Interviewer: The target is a DUF1795 domain-containing protein from Thermotogaceae: MLLTCVIFATDYFLDPNNEYIYATLEGFEAYYDETEQSLTVFNADLNLFLNISKLSEPVEGLDLTTLVQEIKKSLENSGFKILTTDERDFQKYKATTFETLSMQNNILVRVEFTIFEVPNRGFYMILSAAQAESYDSLRMLIRAAKMMLMFIE

The starting binder is a nanobody, numbered sequentially: DVQLVESGGGLVQPGGSLRLSCAYSGSLGLSVVMDWYRQAPGKERELVAGIASSIFKLADSTNYADSVKGRFTISRDSAKNTVYLQMNSLKPEDTAVYYCNADVKFLLDRNNYWGQGTQVTVSS

How does it sit?

Designer: Its CDR2 residues Ile55 and Phe56 cover a largely hydrophobic patch including target Phe49, Leu75, Phe113 and Leu127. In CDR3, Lys105 forms a salt bridge with target Asp33, while Phe106 lies against the target's Gln104 and Asn105. All structures and binding outcomes here are computed, and none has been measured.

Interviewer: Binder Lys57 hydrogen-bonds to target Glu36's backbone, and binder Leu108 touches target Asn47. Can I order Lys57 to Asn with Leu108 to Phe without losing binding?

Designer: Yes, predicted binding holds steady. Asn57 has no lasting contact, while Phe108 adds target Phe42, so a loss and a gain may cancel. The start remains the parent sequence, which changes only when a variant improves on it.

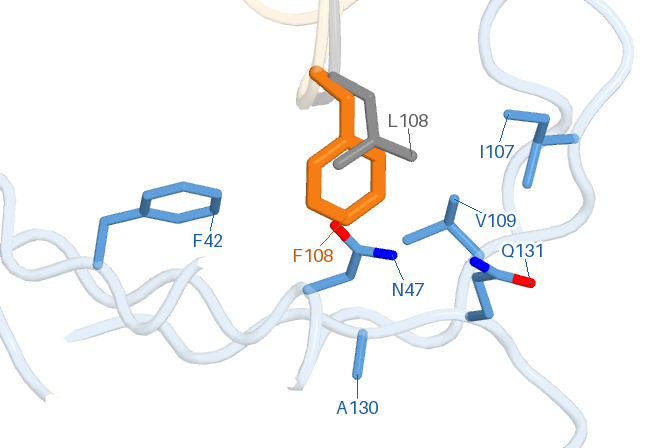
Leu108 to Phe near target Phe42 and Asn47, with the old side chain gray, the new one orange and target residues blue. These views use one predicted model apiece and draw its polar contacts as dashes; the description keeps to bonds found in a majority of the models.

Interviewer: Binder Asn111 hydrogen-bonds to target Asn105. What does Asn111 to Arg do to engagement?

Designer: Probably nothing. Arginine rests against the same residue, perhaps making up for the missing hydrogen bond.

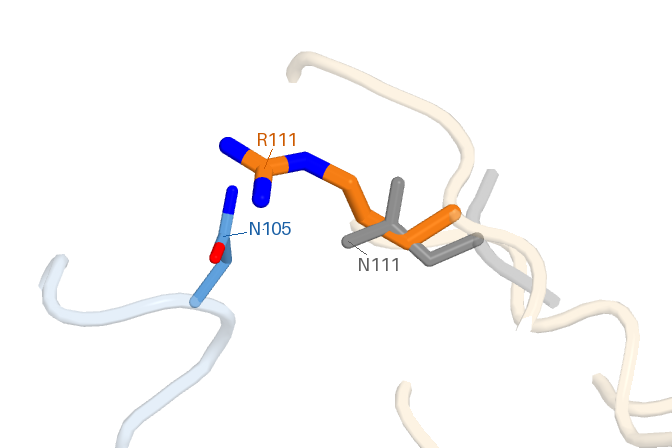
Asn111 to Arg beside target Asn105.

Interviewer: Binder Tyr113 only grazes target Asn105. Does Tyr113 to Leu strengthen binding?

Designer: No, predicted binding matches the parent sequence. Leucine makes no stable contact, and elsewhere added packing accompanies lost hydrogen bonds. The position seems peripheral.

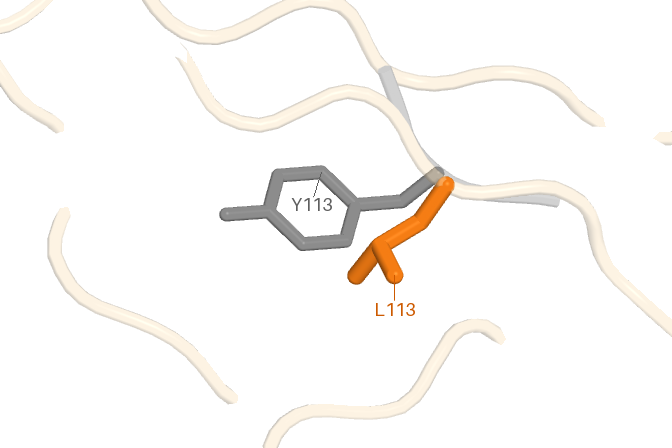
Tyr113 to Leu, with no target residue close enough to draw.

Interviewer: Binder Ser54 hydrogen-bonds to target Glu36, and binder Leu107 nestles against target Phe49, Val109, Ala129 and Ala130. Is binding better with Ser54 to Val and Leu107 to Ser?

Designer: No, it is predicted to be worse, with no reliable pose. Valine cannot make that hydrogen bond and serine offers little hydrophobic surface, so either could be responsible.

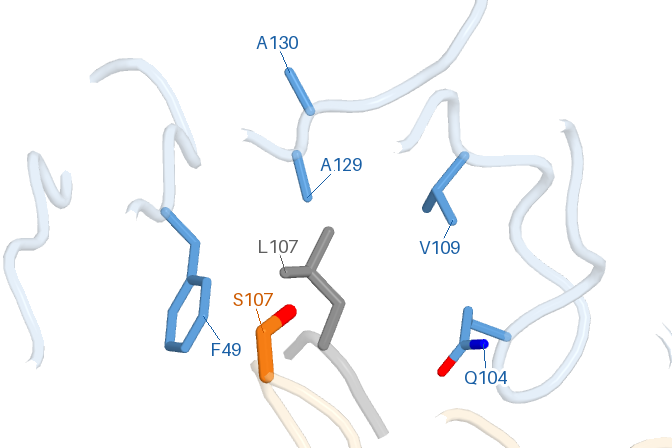
Leu107 to Ser among target Phe49, Val109 and Ala129.

Interviewer: In CDR1, Leu28 brushes target Ser78. Is Leu28 to Phe safe to order?

Designer: Yes, predicted binding improves, and this becomes the parent sequence. The larger ring settles against that serine at the end of a helix, and binder Ile55 gains target Phe80. Fuller packing probably outweighs the contacts lost at target Asn105.

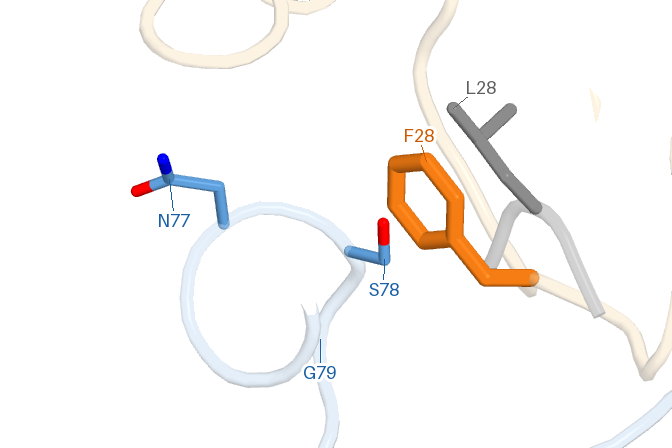
Leu28 to Phe beside target Asn77, Ser78 and Gly79.

Interviewer: Binder Ile55 now contacts target Leu75, Phe80, Phe113 and Leu127, and binder Phe106 still meets target Gln104 and Asn105. What follows from Ile55 to Asp with Phe106 to Leu?

Designer: Probably weaker engagement. The pose shifts, Asp55 hydrogen-bonds to target Ser74 and Ser78, and Leu106 hardly reaches its partners. Burying a charge in the hydrophobic patch would be costly, though the lost ring may also matter.

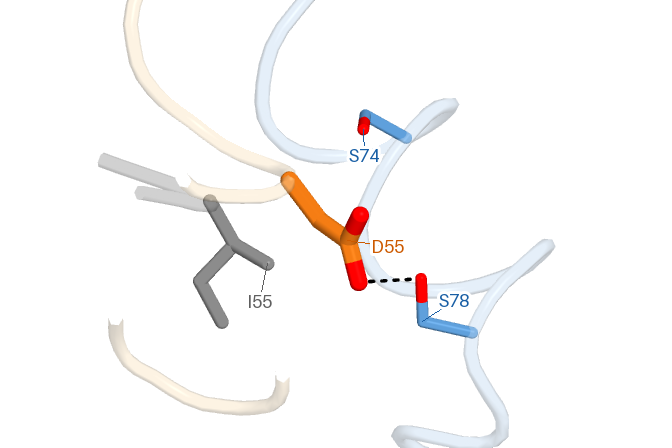
Ile55 to Asp near target Ser74 and Ser78.

Interviewer: Binder Leu30 leans on target Phe49 and Gln104. Does Leu30 to Ser, with Ile55 to Val in that patch, give stronger binding?

Designer: No, predicted binding weakens sharply, and no dependable pose emerges. Both mutations shrink hydrophobic side chains, plausibly leaving gaps, but their effects cannot be separated.

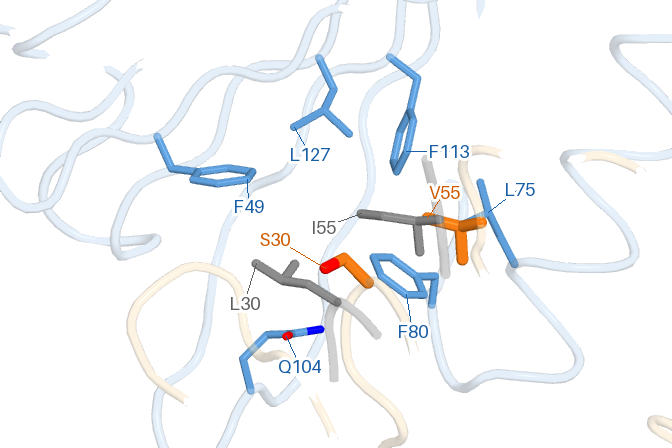
Ile55 to Val and Leu30 to Ser near target Phe49, Leu75 and Phe113.

Interviewer: Binder Phe56 lies across target Glu36, Phe49, Asn51 and Leu127. Does Phe56 to Arg bind better?

Designer: No, worse in the model. Arginine forms a salt bridge with Glu36, but loses Phe49 and Leu127, and neighboring binder Ile55 and Leu58 shed contacts too. Here the charge pair apparently does not repay the lost packing.

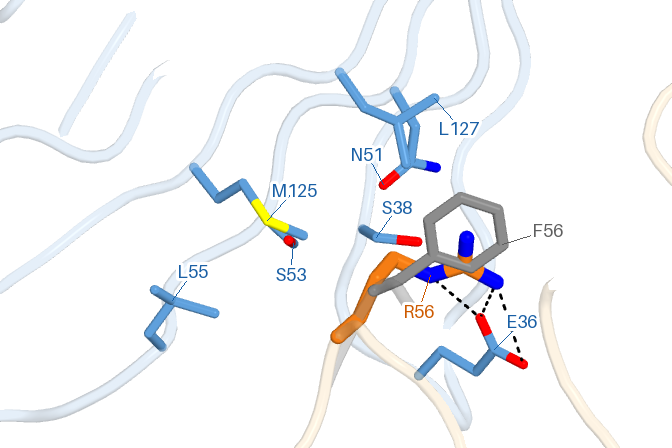
Phe56 to Arg near target Glu36, Asn51 and Ser53.

Interviewer: Can I order Ile55 to Phe, keeping a hydrophobic residue against target Leu75 and Phe113?

Designer: No, binding likely drops steeply, and the binder finds no convincing placement. The ring may be too bulky for the space isoleucine fills.

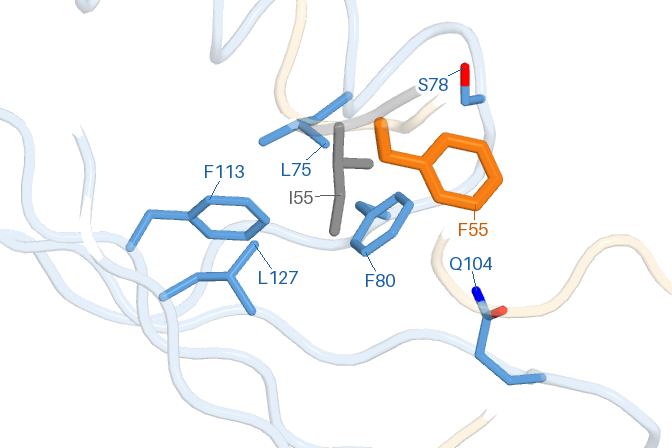
Ile55 to Phe among target Leu75, Phe80, Phe113 and Leu127.

Interviewer: What would Phe106 to Tyr do, where the binder meets target Gln104 and Asn105?

Designer: Engagement probably stays the same. Tyrosine keeps both contacts, suggesting that the ring does the work and the hydroxyl is tolerated.

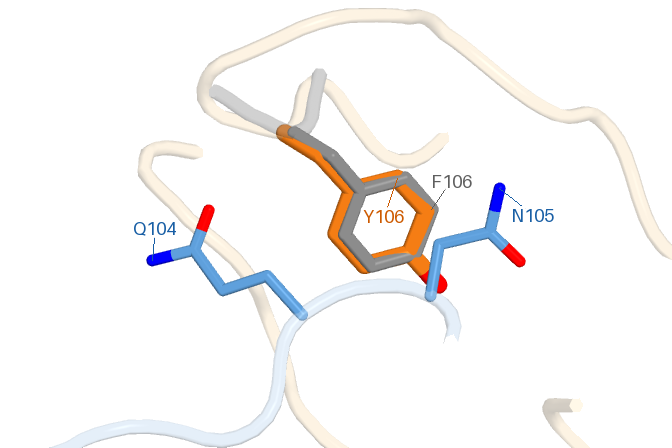
Phe106 to Tyr beside target Gln104 and Asn105.

Interviewer: Binder Leu108 now touches target Asn47, Ile107 and Gln131. Does Leu108 to Asn, with Phe106 to Thr beside target Gln104, strengthen binding?

Designer: No, predicted binding is much weaker, without a trustworthy pose. Two smaller, polar residues probably strip CDR3 of packing surface, though neither can be blamed individually.

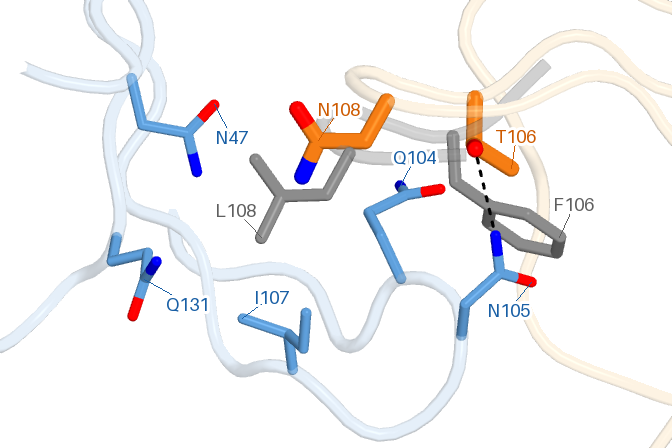
Phe106 to Thr and Leu108 to Asn near target Asn47, Gln104 and Ile107.

Interviewer: Binder Gly29 skims target Phe80 and Gln104. Is binding better with Gly29 to Ser plus Phe106 to Tyr, again by target Asn105?

Designer: No, the prediction is far worse, and the pose is unresolved. Tyrosine alone is neutral, which points to the serine. The loop may need glycine's flexibility or small size.

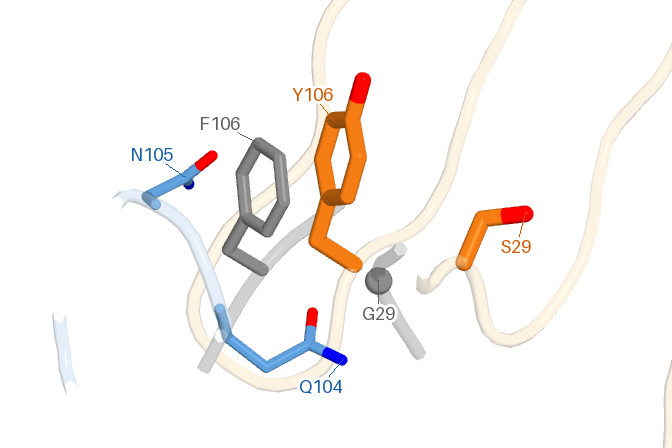
Phe106 to Tyr and Gly29 to Ser, with target Gln104 and Asn105.

Interviewer: In this parent sequence, Ser54 only just reaches target Glu36. Can I safely order Ser54 to Asp?

Designer: No, binding likely falls a long way, with no credible pose. Repulsion between the two carboxylates is a reasonable explanation.

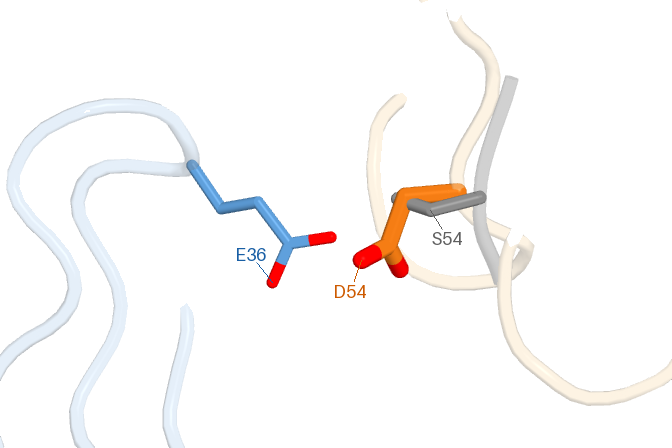
Ser54 to Asp beside target Glu36.

Interviewer: And the consequence of Lys57 to His, where the binder hydrogen-bonds to target Glu36's backbone?

Designer: Probably weaker engagement. Histidine still touches Glu36, but that bond goes, as does binder Leu107's backbone bond to target Gln104. The earlier Asn57 variant also lost the Glu36 bond yet held level, possibly helped by its Phe108, so the cause is uncertain.

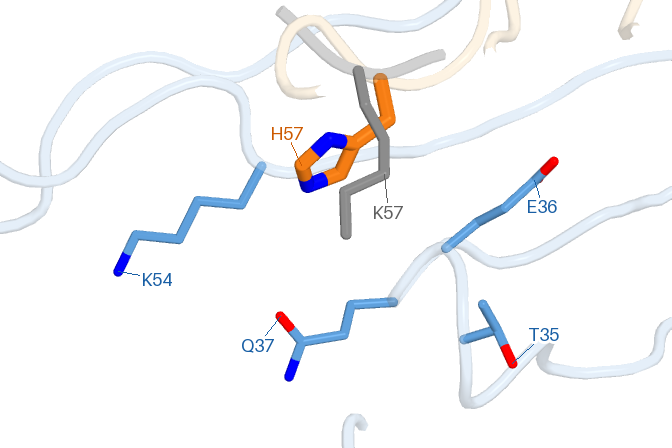
Lys57 to His near target Thr35, Glu36 and Gln37.

Interviewer: Does Ser54 to Thr, at that light contact with target Glu36, strengthen binding?

Designer: No, predicted binding weakens. Threonine presses on Glu36, the pose moves, and binder Ile55 loses target Phe113 and Leu127. A branch so near the backbone, which valine also has, may unsettle the loop.

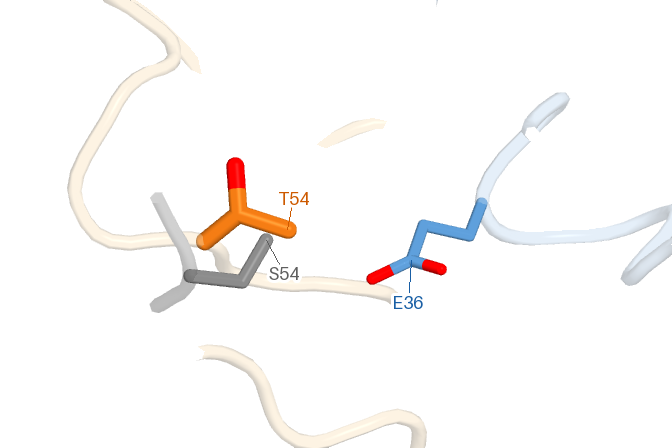
Ser54 to Thr beside target Glu36.

Interviewer: Binder Ser54 and Phe56 both border target Glu36, with the ring also on target Phe49 and Leu127. Is binding better with Ser54 to Asn and Phe56 to Arg?

Designer: Yes, better in the model, and both carry forward. In a shifted pose, Arg56 pairs with Glu36 and hydrogen-bonds to target Asn51 and Ser53, while binder Leu30 gains target Phe113. Arginine alone does worse, so Asn54 may help it into place. Asn54 itself scarcely contacts Glu36, and no variant tests it alone.

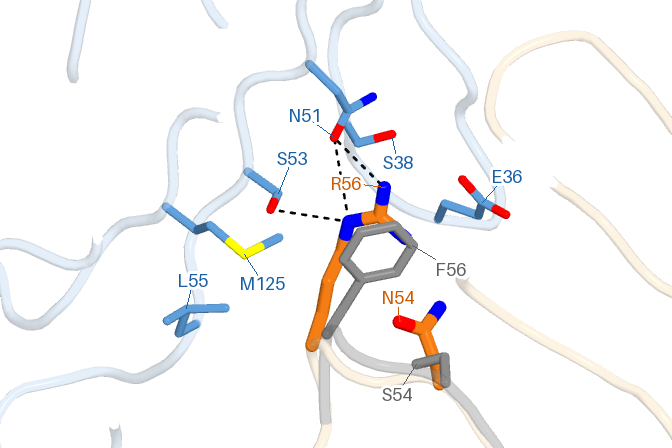
Phe56 to Arg and Ser54 to Asn near target Glu36, Asn51 and Ser53.

Interviewer: Val32, in CDR1, has no consistent target contact. Can I order Val32 to Asn without losing binding?

Designer: Yes, binding is expected to improve, making this the parent sequence. Asn32 only brushes target Ser78, so the contacts do not explain the gain.

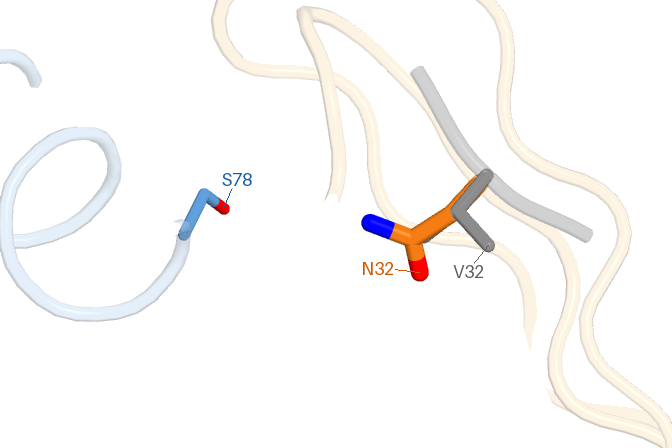
Val32 to Asn near target Ser78.

Interviewer: Binder Ile55 now sits on target Leu75, Phe113 and Met125, and binder Phe106 on target Phe80, Gln104, Val109 and Val111. What do you predict for Ile55 to Lys with Phe106 to Asn?

Designer: Probably much weaker engagement, with no settled pose. Both mutations put polar groups against mostly hydrophobic surfaces, and either might be enough.

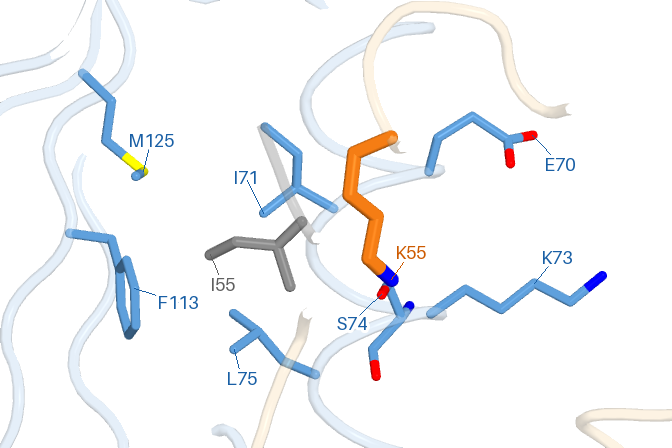
Ile55 to Lys near target Leu75, Phe113 and Met125.

Interviewer: Which design comes out best?

Designer: The one carrying Leu28 to Phe, Val32 to Asn, Ser54 to Asn and Phe56 to Arg. It is predicted to bind far better than the start, with a confidently modelled interface.

Its sequence is: DVQLVESGGGLVQPGGSLRLSCAYSGSFGLSNVMDWYRQAPGKERELVAGIASNIRKLADSTNYADSVKGRFTISRDSAKNTVYLQMNSLKPEDTAVYYCNADVKFLLDRNNYWGQGTQVTVSS

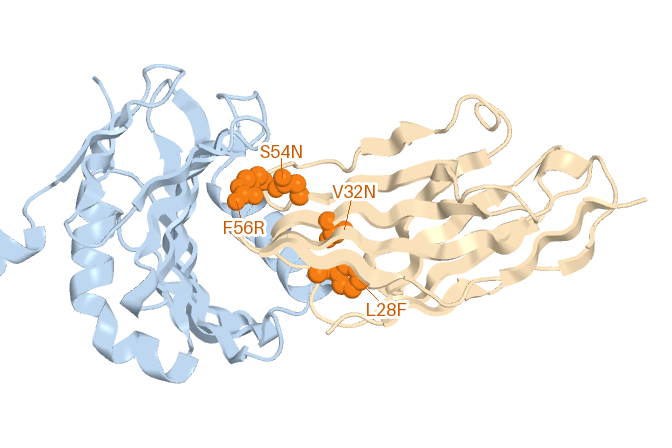
The final complex, with the target pale blue, the binder pale orange and side chains that differ from the start as orange spheres.

Interviewer: So what does this target want from a binder?

Designer: The predictions favor well-fitted hydrophobic side chains with polar contacts alongside. Binder Ile55 and Leu30 meet target Phe113, Phe106 covers target Phe80, Val109 and Val111, and Leu107 and Leu108 meet target Phe49. Phenylalanine at binder position 28 suits the helix end at target Ser78.

The target's acidic Asp33 and Glu36 take positive partners, binder Lys105 and Arg56, though the arginine is favored only together with Asn54. Asn32 helps for unclear reasons, while binder positions 111 and 113 appear more forgiving.

In the binder, the predictions argue against acidic or beta-branched residues at 54, histidine at 57, and replacing Gly29 or Ile55. Variants that put small polar residues at 30, 106, 107 or 108 also fare badly, although that evidence comes entirely from paired mutations.